The starting design was a 78-residue minibinder with three helices, modelled against small ribosomal subunit protein uS4.

Target sequence: MSRETGAVCRMCRRSGDKLFLKGDKCVTKCVFEKRPKPPGPQLGRPRRLSDRGQQLRQKQSIRWSYGMTERQFRRFFGLANAQPGVTGDNMMILLERRLDNVLFRLGFGTSRAQARQIVMHGHILVNGQKTDIPSYLIKEGQEITVRETSKATAYFKTLAENIEAKAIPGWLSLDRKTLSGKVISLPNAGDIDARFDAQTVVEYYSR

Starting binder sequence: DPDDGDVDNVAFLRQMARSFIRAYKGMSDDELERKARRLYLAIADDDDDEDDDEFDEEDAILLRLLVAMIAELLRRSQ

A model of the two together, with the target as the first chain:
């Protein structure tokens, strides 16, 4: 449980990007903003990344942002590649459709890692059915709710107080009184974080 | 059973696989060959991963899609 937490800010420093892996601490107490250089000693001249190194850096940045193992990430790439359309767009849309990511977008977790834990502990219903698989691919029209017994916990009470401050992407909606999310449409390429370069990931896996 | 989410993904992916396979018939040879090579590499190249290497139902769906791409390319070569 705690092992991912122990290395999380190191991932931001290694990637050279702010990945928002610790939620609220990433907003107020970000280690990367204070120490943006890679971990370990810095010697002499700055290095330039090769094309392959830049491809790897982008792939790792996306994979770490969505909290996925390399095997899971490759499976999603394989699926994105196998379906018709632009592979990079398909990939990012599949990642956005993950239940753990959707909870993060709705504000139920302050990080994707926290959202993943909420799913795994069985707090979430999709169309009234308990769904505890973070990689579940949501479908258009589905409703995402919190179990009634879970709403009584201190966590979800605090969440209800704080959730109004977070912007919700247009392809989702949230009823903040009931903590009920709805998938209005599937995401499109314009709904994806502009910092992610999916085409560079496709190039990484094209060897 | 608490694993309904995994069952839903696998059933969904099986349903979508028929649609994907139909689309392969309309792809150019170059695009289909490129997609097949990428899919093969995504399935086979797993040696730097710390995760468990068990073959599962999602892997089987990806393999079915790869086989379908190859079959379409072979059909065209006749």
């Amino acid at each position: 449980m705690s092992r991912e937490t122990g290395a999380v800010c190191r991932m931001c420093r290694r990637s050279g990007d702010k990945l928002f892996l610790k939620g609220d601490k990433c907003v107020t107490k970000c280690v990367f903003e204070k120490r943006p250089k890679p971990p370990g000693p810095q010697l002499g001249r700055p290095r330039r990344l090769s094309d392959r190194g830049q491809q790897l850096r982008q792939k790792q940045s996306i994979r770490w942002s969505y909290g996925m193992t390399e095997r899971q990430f490759r499976r999603f790439f394989g699926l994105a590649n196998a379906q018709p359309g632009v592979t990079g767009d398909n990939m990012m849309i599949l990642l956005e459709r993950r239940l753990d990511n959707v909870l993060f977008r709705l504000g139920f977790g302050t990080s994707r890692a926290q959202a993943r834990q909420i799913v795994m502990h069985g707090h979430i219903l999709v169309n009234g059915q308990k769904t505890d698989i973070p990689s579940y691919l949501i479908k258009e029209g589905q409703e995402i709710t919190v179990r009634e017994t879970s709403k009584a916990t201190a966590y979800f009470k605090t969440l209800a107080e704080n959730i109004e401050a977070k912007a919700i992407p247009g392809w989702l909606s949230l009823d903040r009184k009931t903590l009920s999310g709805k998938v209005i449409s599937l995401p499109n390429a314009g709904d994806i974080d502009a910092r992610f370069d999916a085409q560079t990931v496709v190039e990484y896996y094209s060897r | 059973d608490p694993d309904d989410g995994d069952v839903d993904n696998v059933a969904f992916l099986r349903q979508m696989a028929r649609s994907f396979i139909r689309a392969y018939k309309g792809m150019s040879d170059d695009e289909l060959e490129r997609k097949a090579r990428r899919l093969y590499l995504a399935i086979a190249d797993d040696d730097d991963d710390e995760d468990d290497d068990e073959f599962d139902e999602e892997d089987a769906i990806l393999l079915r899609l790869l086989v379908a791409m190859i079959a379409e390319l072979l059909r065209r070569s006749q």

Binder helices 2 and 3 lay along the target helix that carries R71, R75, G78 and A82, with the binder's acidic D53, D56, E58 and D59 forming salt bridges to those arginines. Binder helix 1 stretched from the target loop around P84 to another running from S135 to K139. All structures were computed, and every statement about binding is a prediction drawn from a modelled interface rather than a measurement. Each mutant was built on, and compared with, the best design so far, called the reference.

The first mutant, N9K+D49M, showed a large decrease in predicted affinity. Binder N9 had hydrogen-bonded to the backbone of target S135 and L137, whereas D49 sat in a loop with no lasting contact. The mutant could not be placed reliably on the target. Lysine lacks asparagine's ability to both donate and accept hydrogen bonds, a plausible cause, although the two swaps were not separated.

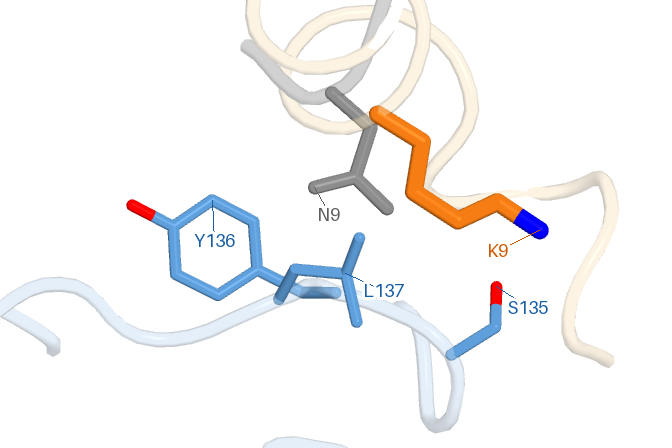
N9K laid onto the reference pose near target S135, Y136 and L137, with the old side chain gray, the new one orange and target residues blue. The close-ups each come from a single predicted structure, whose polar contacts are dashed; some don't hold up in repeat predictions, and the text doesn't count them.

With L63N, predicted affinity fell steeply. Binder L63, in helix 3, had no steady partner on the target, so the contacts do not explain why the mutant lacked a dependable pose. The leucine may have supported the binder's own fold, which a polar residue with low helix propensity would do less well.

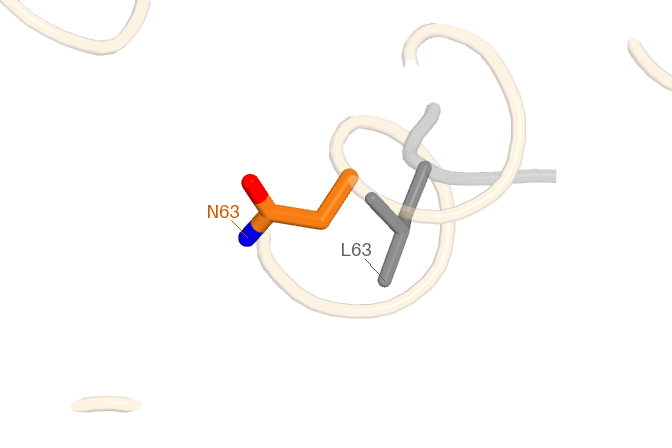
L63N in the binder, with no target residue near enough to be drawn.

D53A decreased predicted affinity sharply. In the reference, this binder loop aspartate formed a salt bridge with target R71, and with alanine no clear binding arrangement emerged. Losing a negative charge beside an arginine-rich patch was the likely cost, despite the other acidic residues nearby.

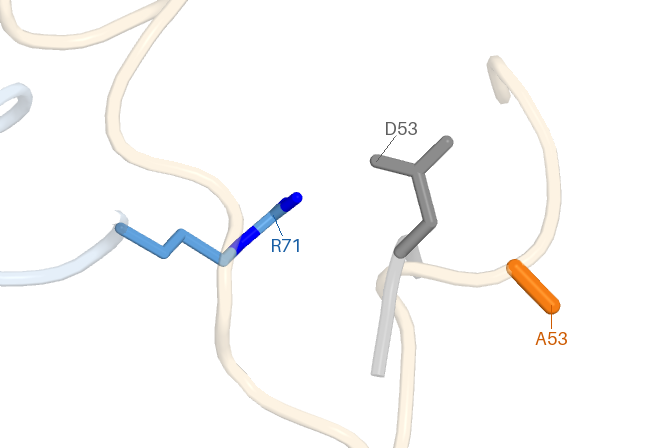
D53A laid onto the reference pose beside target R71.

The single swap N9L lowered predicted affinity. Leucine is close to asparagine in size, but its side chain cannot hydrogen-bond to the backbone of target S135 and L137, and the mutant's placement was uncertain. This suggested that the amide mattered in this design, beyond simply filling the space beside target Y136.

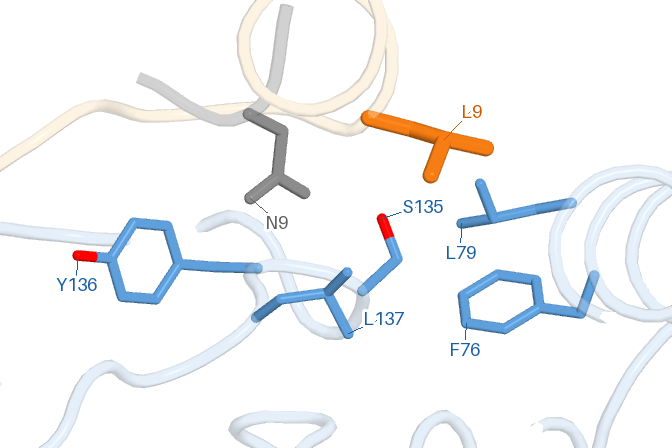
N9L with target F76, L79, S135, Y136 and L137.

A large drop in predicted affinity followed N9Y+K35R. Besides replacing the N9 amide with a bulky ring, this mutant altered binder K35 in helix 2, which had hydrogen-bonded to target N81 and T87. Arginine keeps the charge, but its broad, flat tip may not fit where lysine did. No trustworthy pose was found, and either swap could have been responsible.

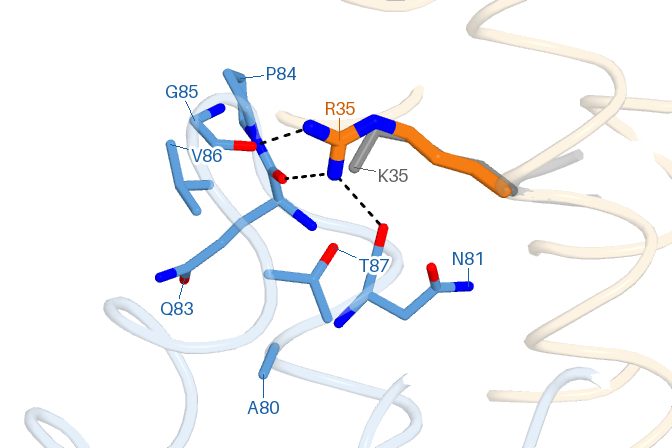
K35R among target residues including N81, Q83, G85 and T87.

M27E+L39I+D49S also brought a steep decrease in predicted affinity. Binder M27 had rested against target P84 and binder L39 against target G78, while D49 had no regular partner. The mutant did not settle convincingly on the target. A charge beside the proline ring, or a β-branched side chain at the close approach to glycine, might each have disturbed the fit.

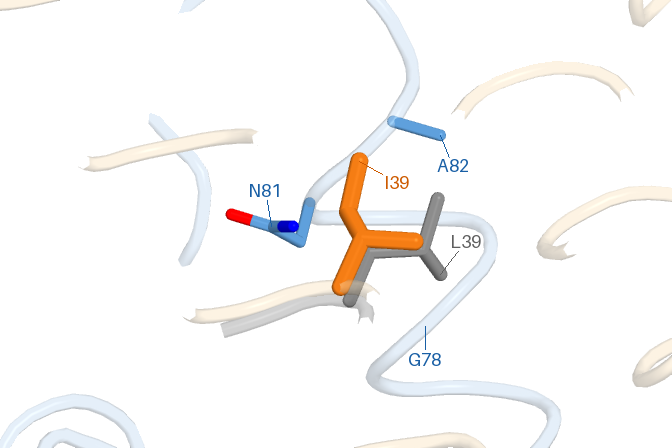
L39I laid onto the reference pose near target G78, N81 and A82.

For A23M+L62N, predicted affinity was far below that of the reference. Binder A23 had met target P84, and binder L62 had made a hydrophobic contact with target L79. Methionine may have crowded the first site, and asparagine may have been too polar for the second. Without a reliable pose or separate swaps, these explanations could not be distinguished.

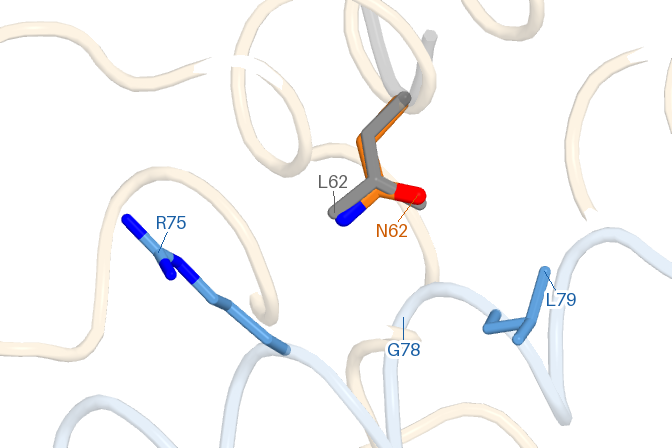
L62N laid onto the reference pose near target R75, G78 and L79.

A42E cut predicted affinity severely. Binder A42, in helix 2, had only grazed target R74, F77 and G78, and the mutant's position could not be established. A glutamate near an arginine might seem attractive, but here it probably forced a long, charged group into a tight, partly nonpolar space.

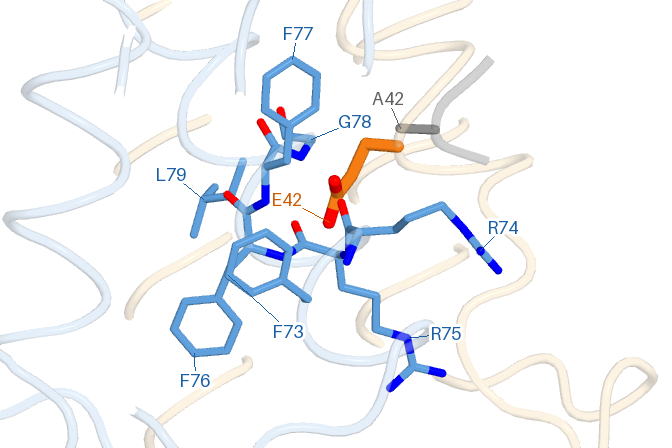
A42E laid onto the reference pose along target F73 to L79, including R74, F77 and G78.

Predicted affinity increased with D6M+D45A. Binder D45 had made a backbone hydrogen bond to target R74, whereas A45 lay against that residue. Binder D6 had brushed target I133 and S135, and M6 held no steady contact. The new packing at position 45 offered the more visible explanation, but neither swap was tested alone. Both were carried forward in the new reference.

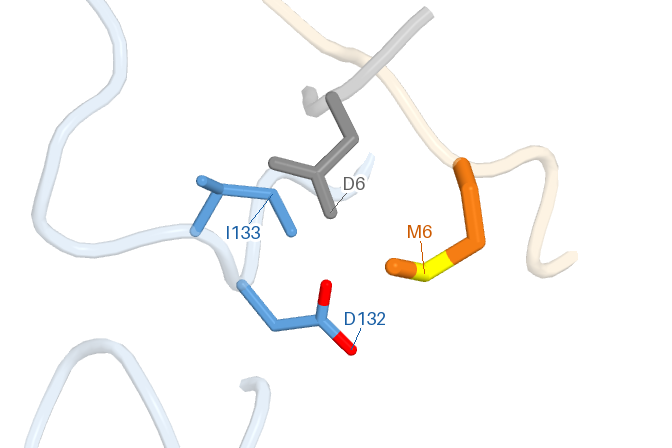
D6M near target D132 and I133, with the old binder laid onto the new pose.

On this background, K35V caused a large decrease in predicted affinity. Binder K35 had leaned on target N81 and hydrogen-bonded to the backbone of N81 and Q83. The valine mutant had no well-defined pose. Its short, nonpolar side chain presumably could not replace lysine's reach toward the target's backbone carbonyls.

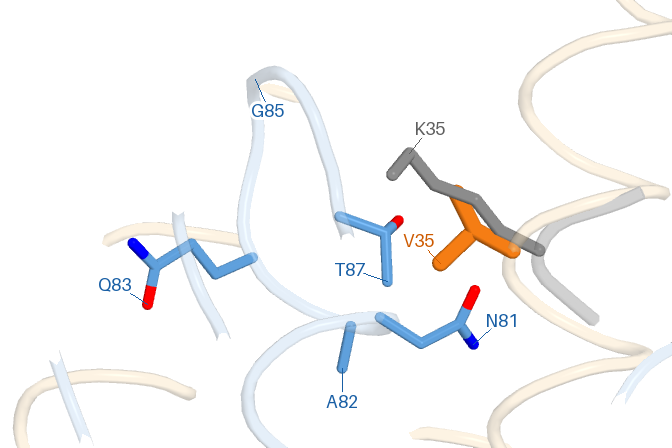
K35V laid onto the reference pose near target N81, Q83, G85 and T87.

L41F+E54D lowered predicted affinity greatly. Binder L41 had touched target R207, but F41 found no stable partner. Binder E54 had made a backbone hydrogen bond to target R71, which D54 only skimmed. The hydrogen bond from binder R37 to the backbone of target S206 also disappeared. Two seemingly conservative swaps thus appeared to loosen separate parts of the interface, with the share of each unknown.

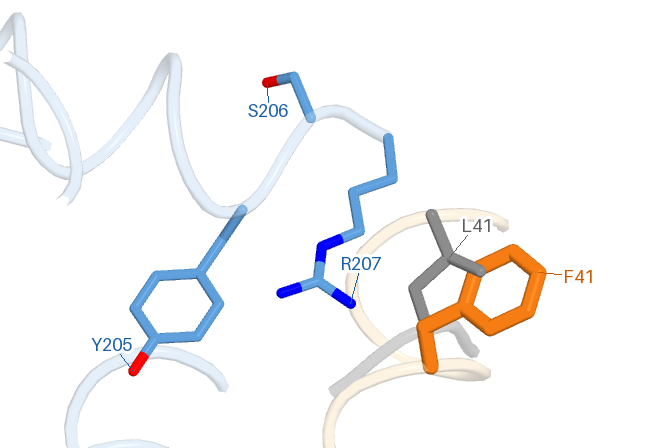
L41F beside target Y205, S206 and R207.

Predicted affinity dropped a long way with F12D+L39Y+D59W. In the reference, binder F12 lay against target R97 and K139, L39 covered target G78, and D59 formed salt bridges with target R71 and R75. The mutant yielded no credible arrangement. Tryptophan removed a complementary charge, tyrosine added bulk at a close contact and aspartate gave up an aromatic surface, any of which could have contributed.

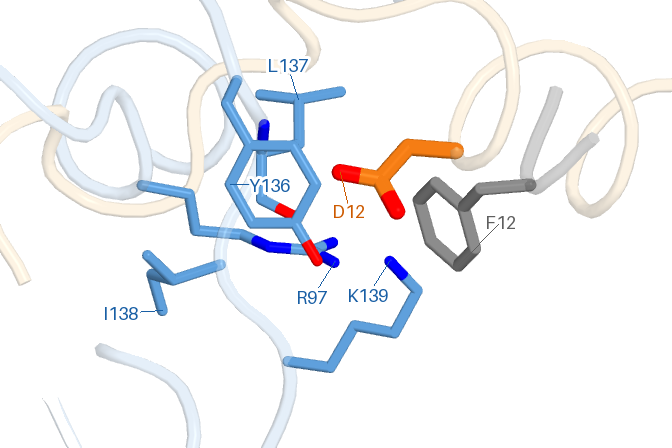
F12D laid onto the reference pose near target R97, Y136, L137 and K139.

M27I+R38M+A42D produced another large decrease in predicted affinity. Binder M27 had contacted target P84, R38 had hydrogen-bonded to target S206, and A42 had sat against target F77. Where the mutant would lie remained unclear. The aspartate was a natural suspect, since A42E had also put an acid there, but the other swaps could not be excluded.

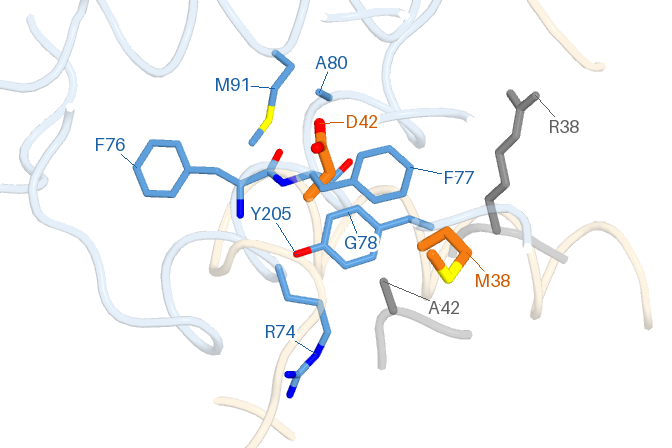
R38M+A42D laid onto the reference pose near target residues including R74, F77, G78 and Y205.

R38I raised predicted affinity. Binder R38 had lain against target N81 and S206 and hydrogen-bonded to the latter. Isoleucine gave up that bond, kept both neighbours and added contact with target F77. Nonpolar packing against the aromatic ring apparently outweighed the lost bond, and removing a positive charge near a basic surface may also have helped. This mutant became the reference.

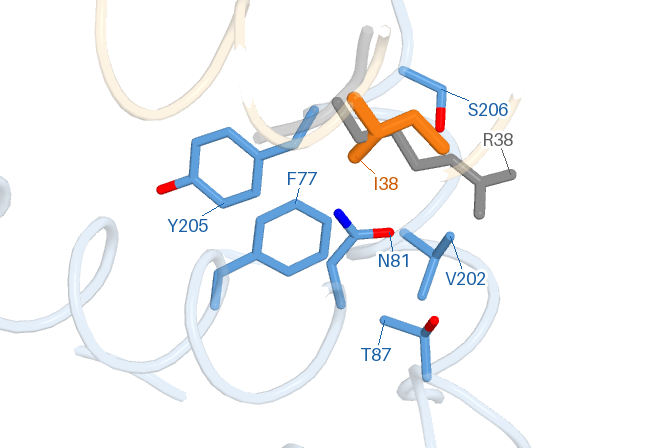
R38I with target residues including F77, N81, Y205 and S206.

An increase in predicted affinity came with F12N+A42V+E57N. Binder F12 had rested on target L137 and K139; N12 instead hydrogen-bonded to K139 and the L137 backbone while touching target Y136. Binder V42 fitted against target R74, F77 and G78, which alanine had only brushed, and its backbone hydrogen-bonded to R74. Position 57 had no steady contact before or after.

Elsewhere, binder N9 lost its hydrogen bonds to the target backbone and its packing against L137 but met I133, while binder M16 and K35 gained packing against target L137 and N81, respectively. Better filling at position 42 and new polar contacts at position 12 were both plausible contributors, though neither was isolated. All three swaps passed into the reference.

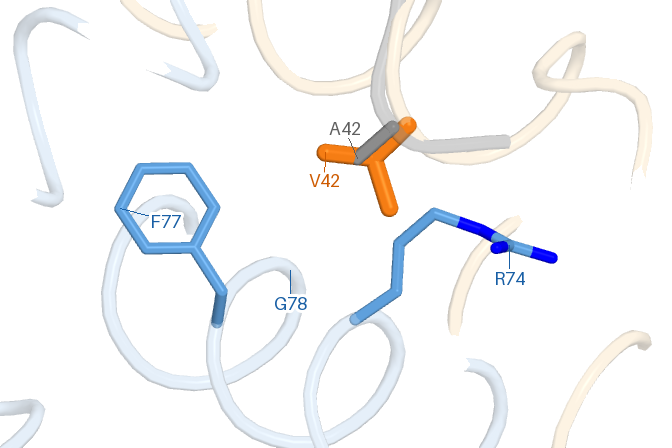
A42V beside target R74, F77 and G78.

K35H decreased predicted affinity by a wide margin. In the reference, binder K35 hydrogen-bonded to the backbone of target N81, Q83 and G85, as well as to T87. The histidine mutant could not be positioned with confidence. A shorter, stiffer and mostly neutral side chain probably could not reproduce the way lysine's amino group nested in that turn.

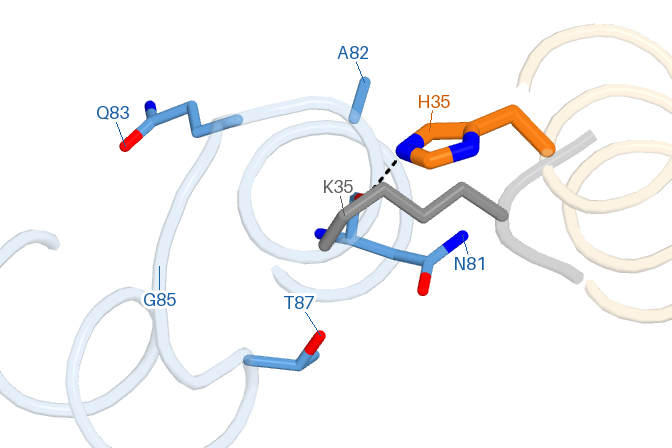
K35H with target N81, A82, Q83, G85 and T87.

The best design overall was therefore D6M+F12N+R38I+A42V+D45A+E57N. Its predicted affinity was far higher than that of the starting design, and its interface was modelled with confidence.

Final binder sequence: DPDDGMVDNVANLRQMARSFIRAYKGMSDDELERKARILYLVIAADDDDEDDDEFDNEDAILLRLLVAMIAELLRRSQ

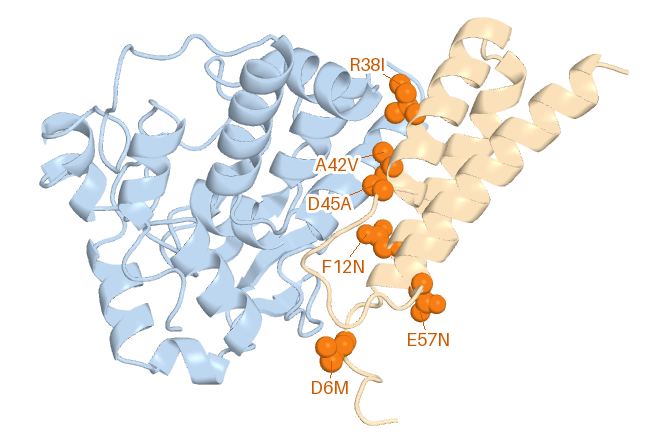
The whole final complex, with the target pale blue, the binder pale orange and the side chains that differ from the start as orange spheres.

Taken together, the predictions favored compact nonpolar binder residues along the target helix: I38 and V42 against F77, L39 and L62 against G78, and A45 against R74. Binder F20, A23 and M27 covered target P84. Beside this core, they favored lysine at binder position 35 for hydrogen bonds to the target backbone, and acidic residues at 53, 56, 58 and 59 around target R71 and R75. Near target Y136 to K139, the preferred design had asparagines at binder positions 9 and 12, with N12 supplying the bond to the target backbone. Several of these preferences rested on combined swaps or on contacts alone, while single swaps directly supported N9, K35, I38, D53 and L63.

The predictions argued against replacing binder K35, placing an acid at position 42, removing the charge at 53, or exchanging N9 for a hydrophobic residue. They also disfavored asparagine in place of binder L63, even though that leucine made no steady contact with the target.